The target is 8-oxo-dGTP diphosphatase from Actinomycetota.

Target sequence: MTGVVVGAAIIRAGRVLAQQRSFPSECAGRWEFPGGRVEPGESERAAVVRECHEELGVAVSPGRLIGGDLPLANGMVLRVYTASLDDPASEPAAVEHRAVRWVAASELDELPWLDADLALLPDLRALLS

Starting minibinder: NKNLTPRERKKEKLKLKIHRRTRAYQKILDLFDDIEIKKEKKVEETKGSKEGEKAKEELRETKEKREEAKKAMDENLKELKEELEKI

A model of the two together, with the target as the first chain:
Amino acid sequence: MTGVVVGAAIIRAGRVLAQQRSFPSECAGRWEFPGGRVEPGESERAAVVRECHEELGVAVSPGRLIGGDLPLANGMVLRVYTASLDDPASEPAAVEHRAVRWVAASELDELPWLDADLALLPDLRALLS
Amino acid sequence: NKNLTPRERKKEKLKLKIHRRTRAYQKILDLFDDIEIKKEKKVEETKGSKEGEKAKEELRETKEKREEAKKAMDENLKELKEELEKI
């Protein structure tokens, strides 16, 4: 069975939340969206909610899938959902990442994204415009 | 249960930390998978050239880093599980 990895494009005030990795060294300093593998018996939307709570300490409501199915080199598929903060005043905090940043459409090209997340930038640019 | 003692709450928090850490470590191993697969393709595409020799060395270094990372992650999880047993 092909495994699914979910990601969350959390949108607030025309910006998307990105996380900067600290590890492994090949990825240190690169940016990605919060996310992870869908667990057995878990829906993709539930995995988005769980991952955002674990990685950022926030509650989110998943929206629509963007960018379709994004193949990963290891045979898994990445599926990224838009999301909104249940409490708009909550502030995401990096639990194990180096940093978090709210990124505007005009700033998307300024960040060194992981390759898999880089494929989403056109869809994000359209969404944030 | 909402009537957990402080000791039981500490135990539950540690169990959750172990689960979160296990998932975070799996993401790292998945990233290494992606990196290695791309470097393996580069080695095949550049076979027989100076570029190919450099690509082989870079792949070897990545595999070494993966093994080092895996050992460290395994040790950290072992330490957390041992801590859990003491509670």

All structures and binding effects described here come from computation, not from experiment.

## Mutant 1: L31M

L31M weakens the modelled interaction, so the starting design remains the incumbent, the best design so far and the base for the next mutant. In the binder's first helix, L31 rests against target R21 and C27. Methionine keeps these neighbours and also reaches target P24 and L114. More contact is not necessarily better contact: a plausible reading is that the flexible methionine costs more to hold in place than branched leucine.

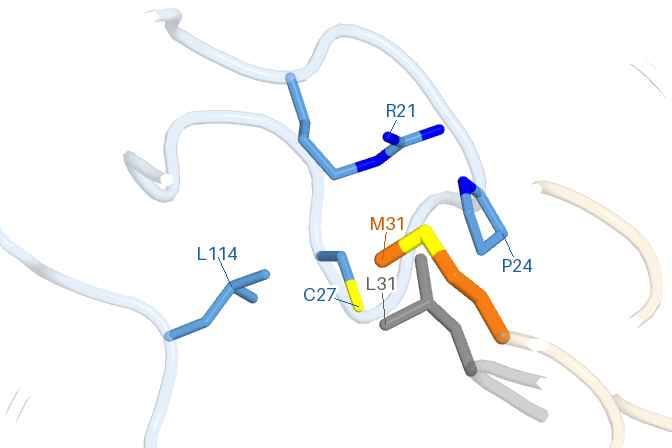
L31M, with the old side chain in gray, the new one in orange, and target R21, P24, C27 and L114 in blue. In every panel, a dashed line is a polar contact in that particular model; the text goes by what most predictions agree on, which may be fewer bonds.

## Mutant 2: K65F

With K65F, the modelled interaction gets much weaker. K65, on the binder's second helix, forms a salt bridge with target E26. The mutant cannot be placed reliably on the target, so its contacts are unknown. Phenylalanine has no polar group, which may suit this polar patch poorly.

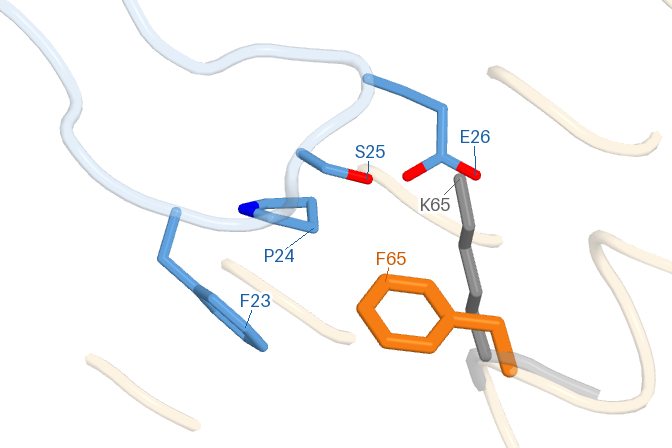
K65F beside target F23, P24, S25 and E26.

## Mutant 3: R20A

R20A leaves the modelled interaction about as strong as before and is not carried forward. Binder R20, in the first helix, only grazes target E54, V95 and E96, while alanine sits against E54. Since most of the side chain can go without penalty, it probably contributes little in this design.

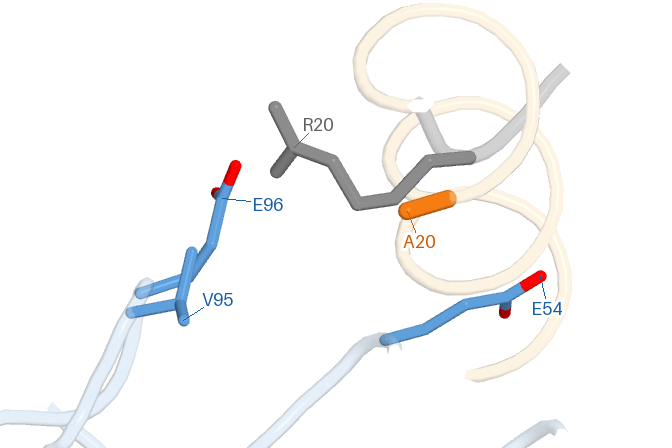
R20A near target E54, V95 and E96.

## Mutant 4: F32K

The modelled interaction is far weaker after F32K. The first-helix phenylalanine lies against P24 in a target loop, and with lysine there no dependable complex emerges. Aromatic rings stack well on proline, and a flexible, charged chain is probably a poor replacement for that flat surface.

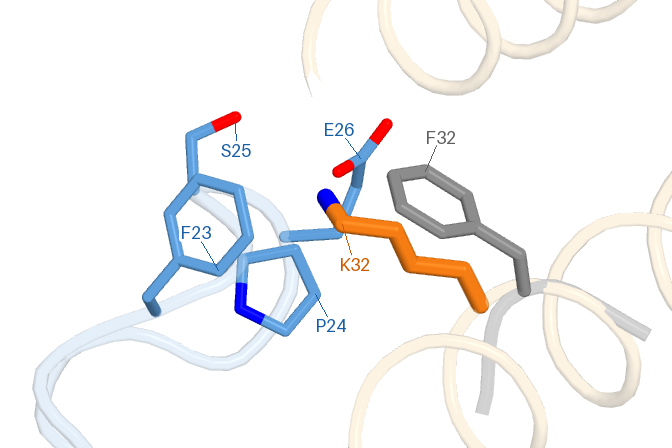
F32K laid onto the incumbent's pose, with target F23, P24, S25 and E26.

## Mutant 5: I28Q

I28Q greatly weakens the modelled interaction. Binder I28, a helical turn before F32, touches the ring of target F23. The mutant's placement is uncertain, so its contacts cannot explain the loss. Neutral glutamine may give up isoleucine's packing without gaining anything in return.

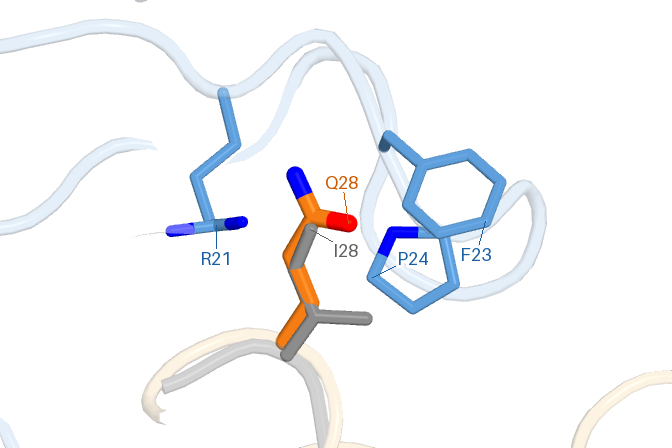
I28Q with target R21, F23 and P24.

## Mutant 6: K38Y

A much weaker modelled interaction follows K38Y. Further along the binder's first helix, K38 pairs with the carboxylate of target D115. The tyrosine mutant has no trustworthy docked structure. Its uncharged ring cannot make that salt bridge, a likely cause of the loss, though added bulk could also matter.

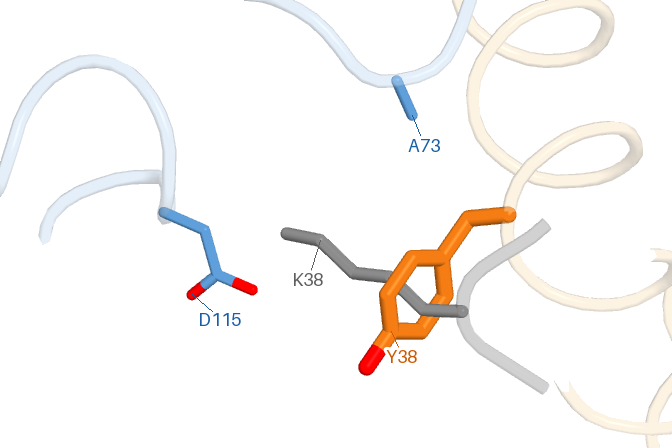
K38Y next to target A73 and D115.

## Mutant 7: D30Y

D30Y makes the modelled interaction weaker. The first-helix aspartate forms a salt bridge with R37 on a target strand, whereas the mutant's binding geometry is unresolved. Tyrosine can stack against arginine in other settings, but the result suggests that a small, oppositely charged partner suits this one better.

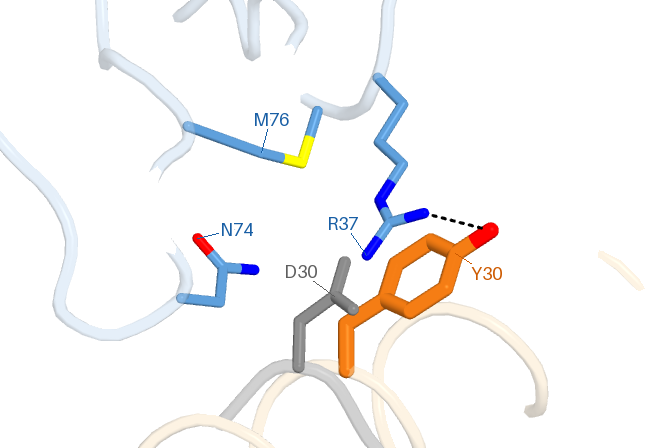
D30Y among target R37, N74 and M76.

## Mutant 8: T62S

The modelled interaction weakens with T62S. From the second helix, T62 hydrogen-bonds to target E26, which serine hardly reaches. Both residues carry a hydroxyl, so threonine's methyl group may help to orient it. New contacts elsewhere, from binder H19 to target E54 and binder L31 to target P24, do not make up the difference.

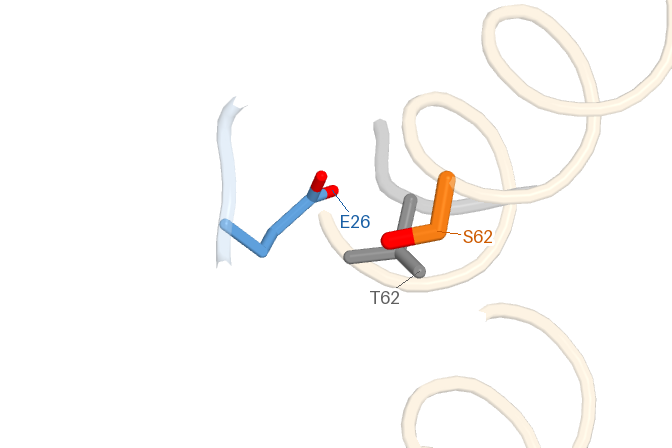
T62S and target E26.

## Mutant 9: Q26R

Q26R makes no appreciable difference to the modelled interaction, and the incumbent keeps Q26. This first-helix residue leans on target R37. Arginine does the same while bringing like charges together. Any repulsion appears small or offset, perhaps because water screens the charges.

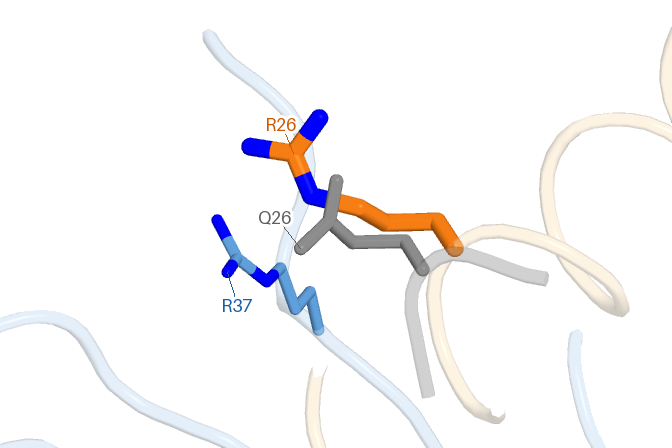
Q26R alongside target R37.

## Mutant 10: L31A

L31A gives a weaker modelled interaction. Alanine removes most of the side chain that meets target R21 and C27, and the mutant settles into no reliable arrangement. With methionine also weaker in the predictions, leucine's size and shape both seem to count at this first-helix position.

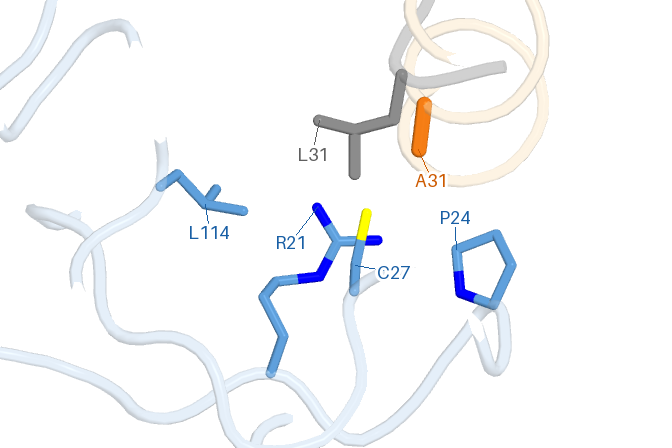
L31A with target R21, P24, C27 and L114.

## Mutant 11: K47E

After K47E the modelled interaction is essentially unchanged, and the substitution is dropped. Position 47 lies in a binder loop, where neither lysine nor glutamate keeps contact with the target. That probably explains why even a charge reversal is tolerated.

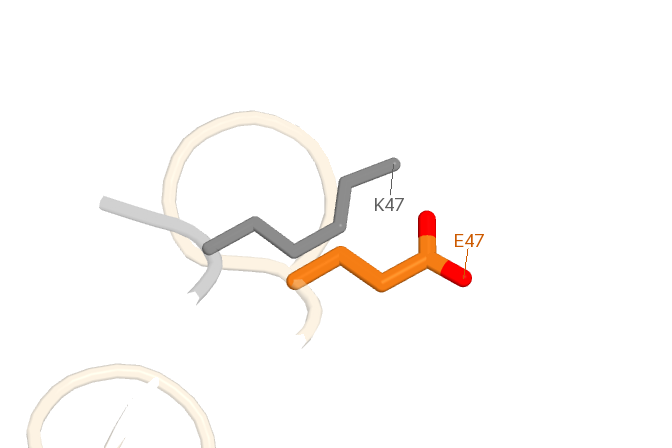
K47E, with no target residue close enough to draw.

## Mutant 12: K65Y

K65Y weakens the modelled interaction, though less severely than K65F. The second-helix lysine's salt bridge to target E26 gives way to tyrosine contacts with target F23 and S25, including a hydrogen bond to the S25 backbone. Binder K39 now pairs with E26. The hydroxyl may be why tyrosine fares better than phenylalanine, but neither ring matches lysine.

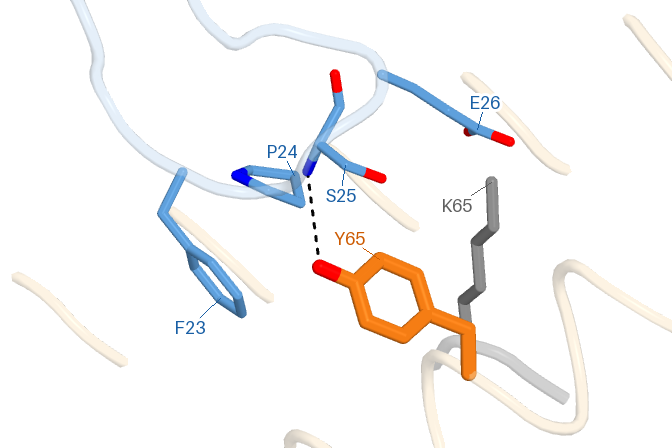
K65Y beside target F23, P24, S25 and E26.

## Mutant 13: K27Y

With K27Y, the modelled interaction becomes far weaker. K27, in the first helix, hydrogen-bonds to the backbone of target G35 and forms a salt bridge with target E55, despite the nearby positive charge of target R21. No convincing complex is predicted for the mutant. A bulky, neutral ring probably cannot stand in for a slender chain with a charged tip.

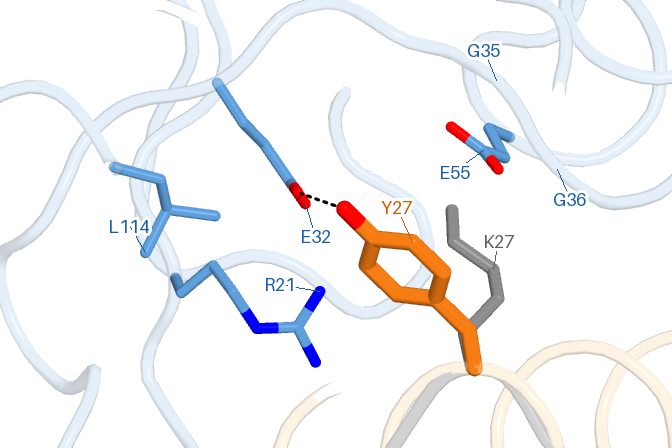
K27Y amid target R21, E32, G35, G36, E55 and L114.

## Mutant 14: D34Q

D34Q strengthens the modelled interaction, and this mutant becomes the incumbent. In the first helix, D34 touches target A73 and hydrogen-bonds to its backbone. Glutamine preserves both contacts and extends to target L72, while binder D33 gains a hydrogen bond to target N74. A longer, neutral side chain plausibly suits this uncharged stretch, where aspartate would shed water without finding an opposite charge.

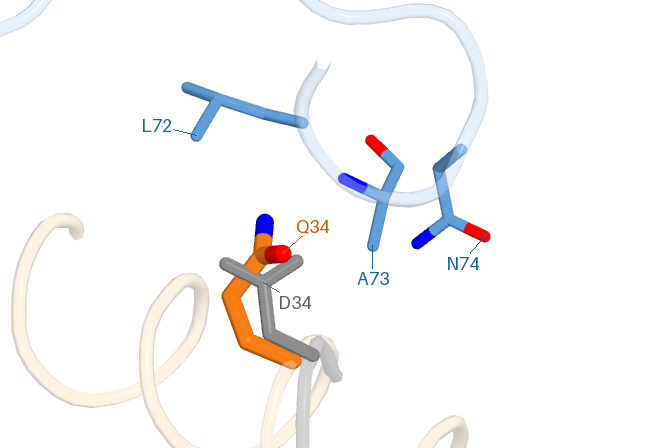
D34Q against target L72, A73 and N74.

## Mutant 15: I28D

The modelled interaction gets stronger with I28D, which joins D34Q in the incumbent. Aspartate retains isoleucine's contact with target F23 and adds a salt bridge to target R21. Elsewhere on the first helix, binder R20, R23 and L31 gain packing against target V95, E54 and P24 respectively, and binder D33 loses its hydrogen bond to N74.

Compare I28Q: glutamine is also polar but cannot form a salt bridge, so charge is the likely advantage. The comparison is imperfect, because that mutant lacked D34Q.

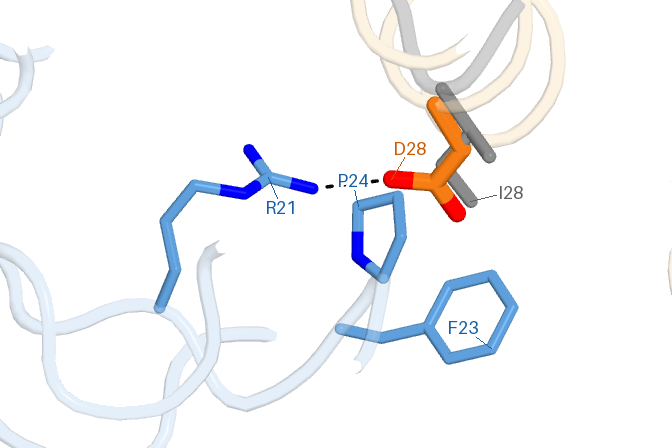
I28D with target R21, F23 and P24.

## Mutant 16: K65E

K65E yields a stronger modelled interaction and is carried forward with D34Q and I28D. In the incumbent it is made from, K65 hydrogen-bonds to target S25 and no longer pairs with E26. Glutamate lies against target F23, P24 and S25, and hydrogen-bonds to both the side chain and the backbone of S25. A carboxylate can accept bonds from hydroxyl and backbone NH groups, which may explain why it outdoes lysine and both aromatic residues.

The first helix also adjusts. Binder H19 and R20 gain hydrogen bonds to target E54 and its backbone respectively, and binder R23 trades packing on E54 for a salt bridge with target E51. Binder R20 loses a salt bridge to target E96, and Q26 leaves target R37. The benefit may therefore not be wholly local.

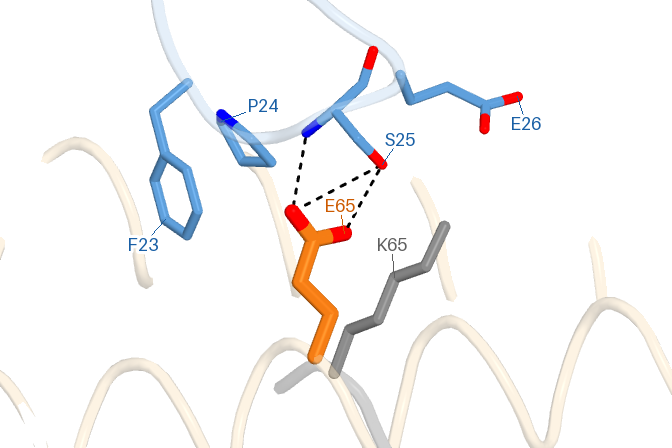
K65E beside target F23, P24, S25 and E26.

## Mutant 17: L14K

L14K neither strengthens nor weakens the modelled interaction noticeably, so L14 stays. Early in the first helix, neither side chain has a lasting contact with the target, and the new charge presumably has no partner there.

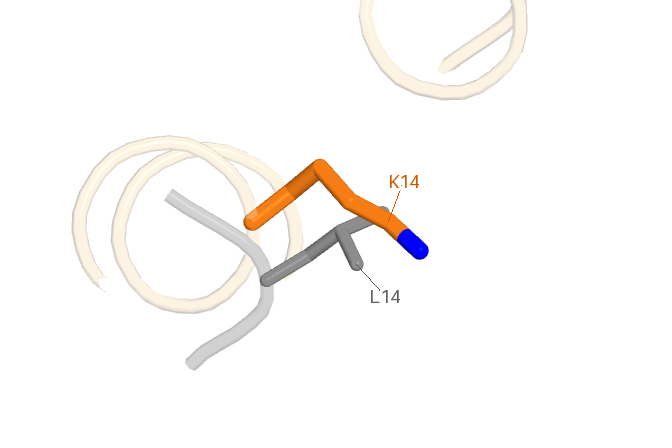
L14K, with no target residue near enough to show.

## Mutant 18: L16F

The modelled interaction holds about level with L16F, and the incumbent stands. L16, in the first helix, makes no persistent target contact, whereas phenylalanine reaches target H53 and E54. Binder R20 swaps its bond to the E54 backbone for packing and a salt bridge with target E96. Binder R23 gains a hydrogen bond to the backbone of target R37, and binder K27 loses a salt bridge to target E51. These gains and losses may simply cancel.

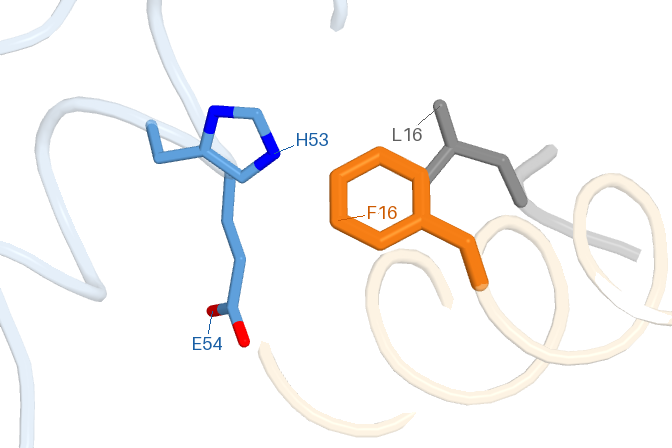
L16F near target H53 and E54.

## What this target wants from a binder

The best design combines I28D+D34Q+K65E. Its modelled interaction is far stronger than the starting design's, and its interface is predicted with confidence.

Final sequence: NKNLTPRERKKEKLKLKIHRRTRAYQKDLDLFDQIEIKKEKKVEETKGSKEGEKAKEELRETKEEREEAKKAMDENLKELKEELEKI

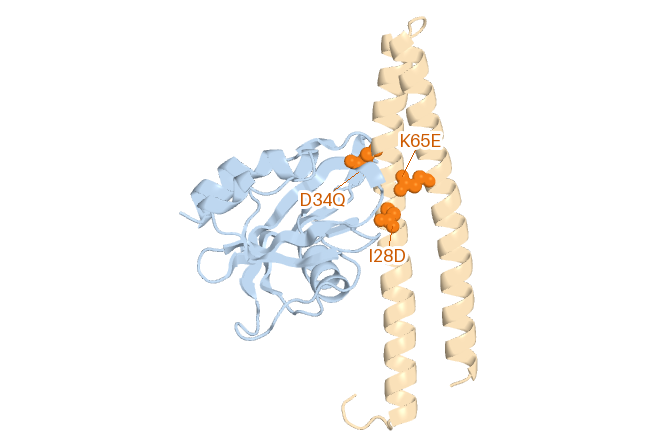
The whole final complex, with the target in pale blue, the binder in pale orange and the side chains of I28D+D34Q+K65E as orange spheres.

The predictions favor a first helix whose charges complement the target's: lysine at binder position 27 for target E51, E55 and the G35 backbone, aspartate at 28 for R21, aspartate at 30 for R37, and lysine at 38 for D115. Binder R21, R23 and K39 also form salt bridges to acidic target residues, though no mutant tests them.

Around target F23 and P24, they favor well-fitted nonpolar side chains, namely leucine at binder position 31 and phenylalanine at 32. From the second helix, glutamate at 65 is preferred, supplying hydrogen-bond acceptors for target S25. Threonine beats serine at 62 in the starting design, although its bond to E26 is absent from the final interface. At 34, neutral glutamine suits the target loop, lying against A73 and N74 in the final model.

The predictions disfavor tyrosine at binder positions 27, 30 and 38, phenylalanine or tyrosine at 65, lysine at 32, glutamine at 28, and methionine or alanine at 31. The substitutions tried at 14, 16, 20, 26 and 47 make little predicted difference.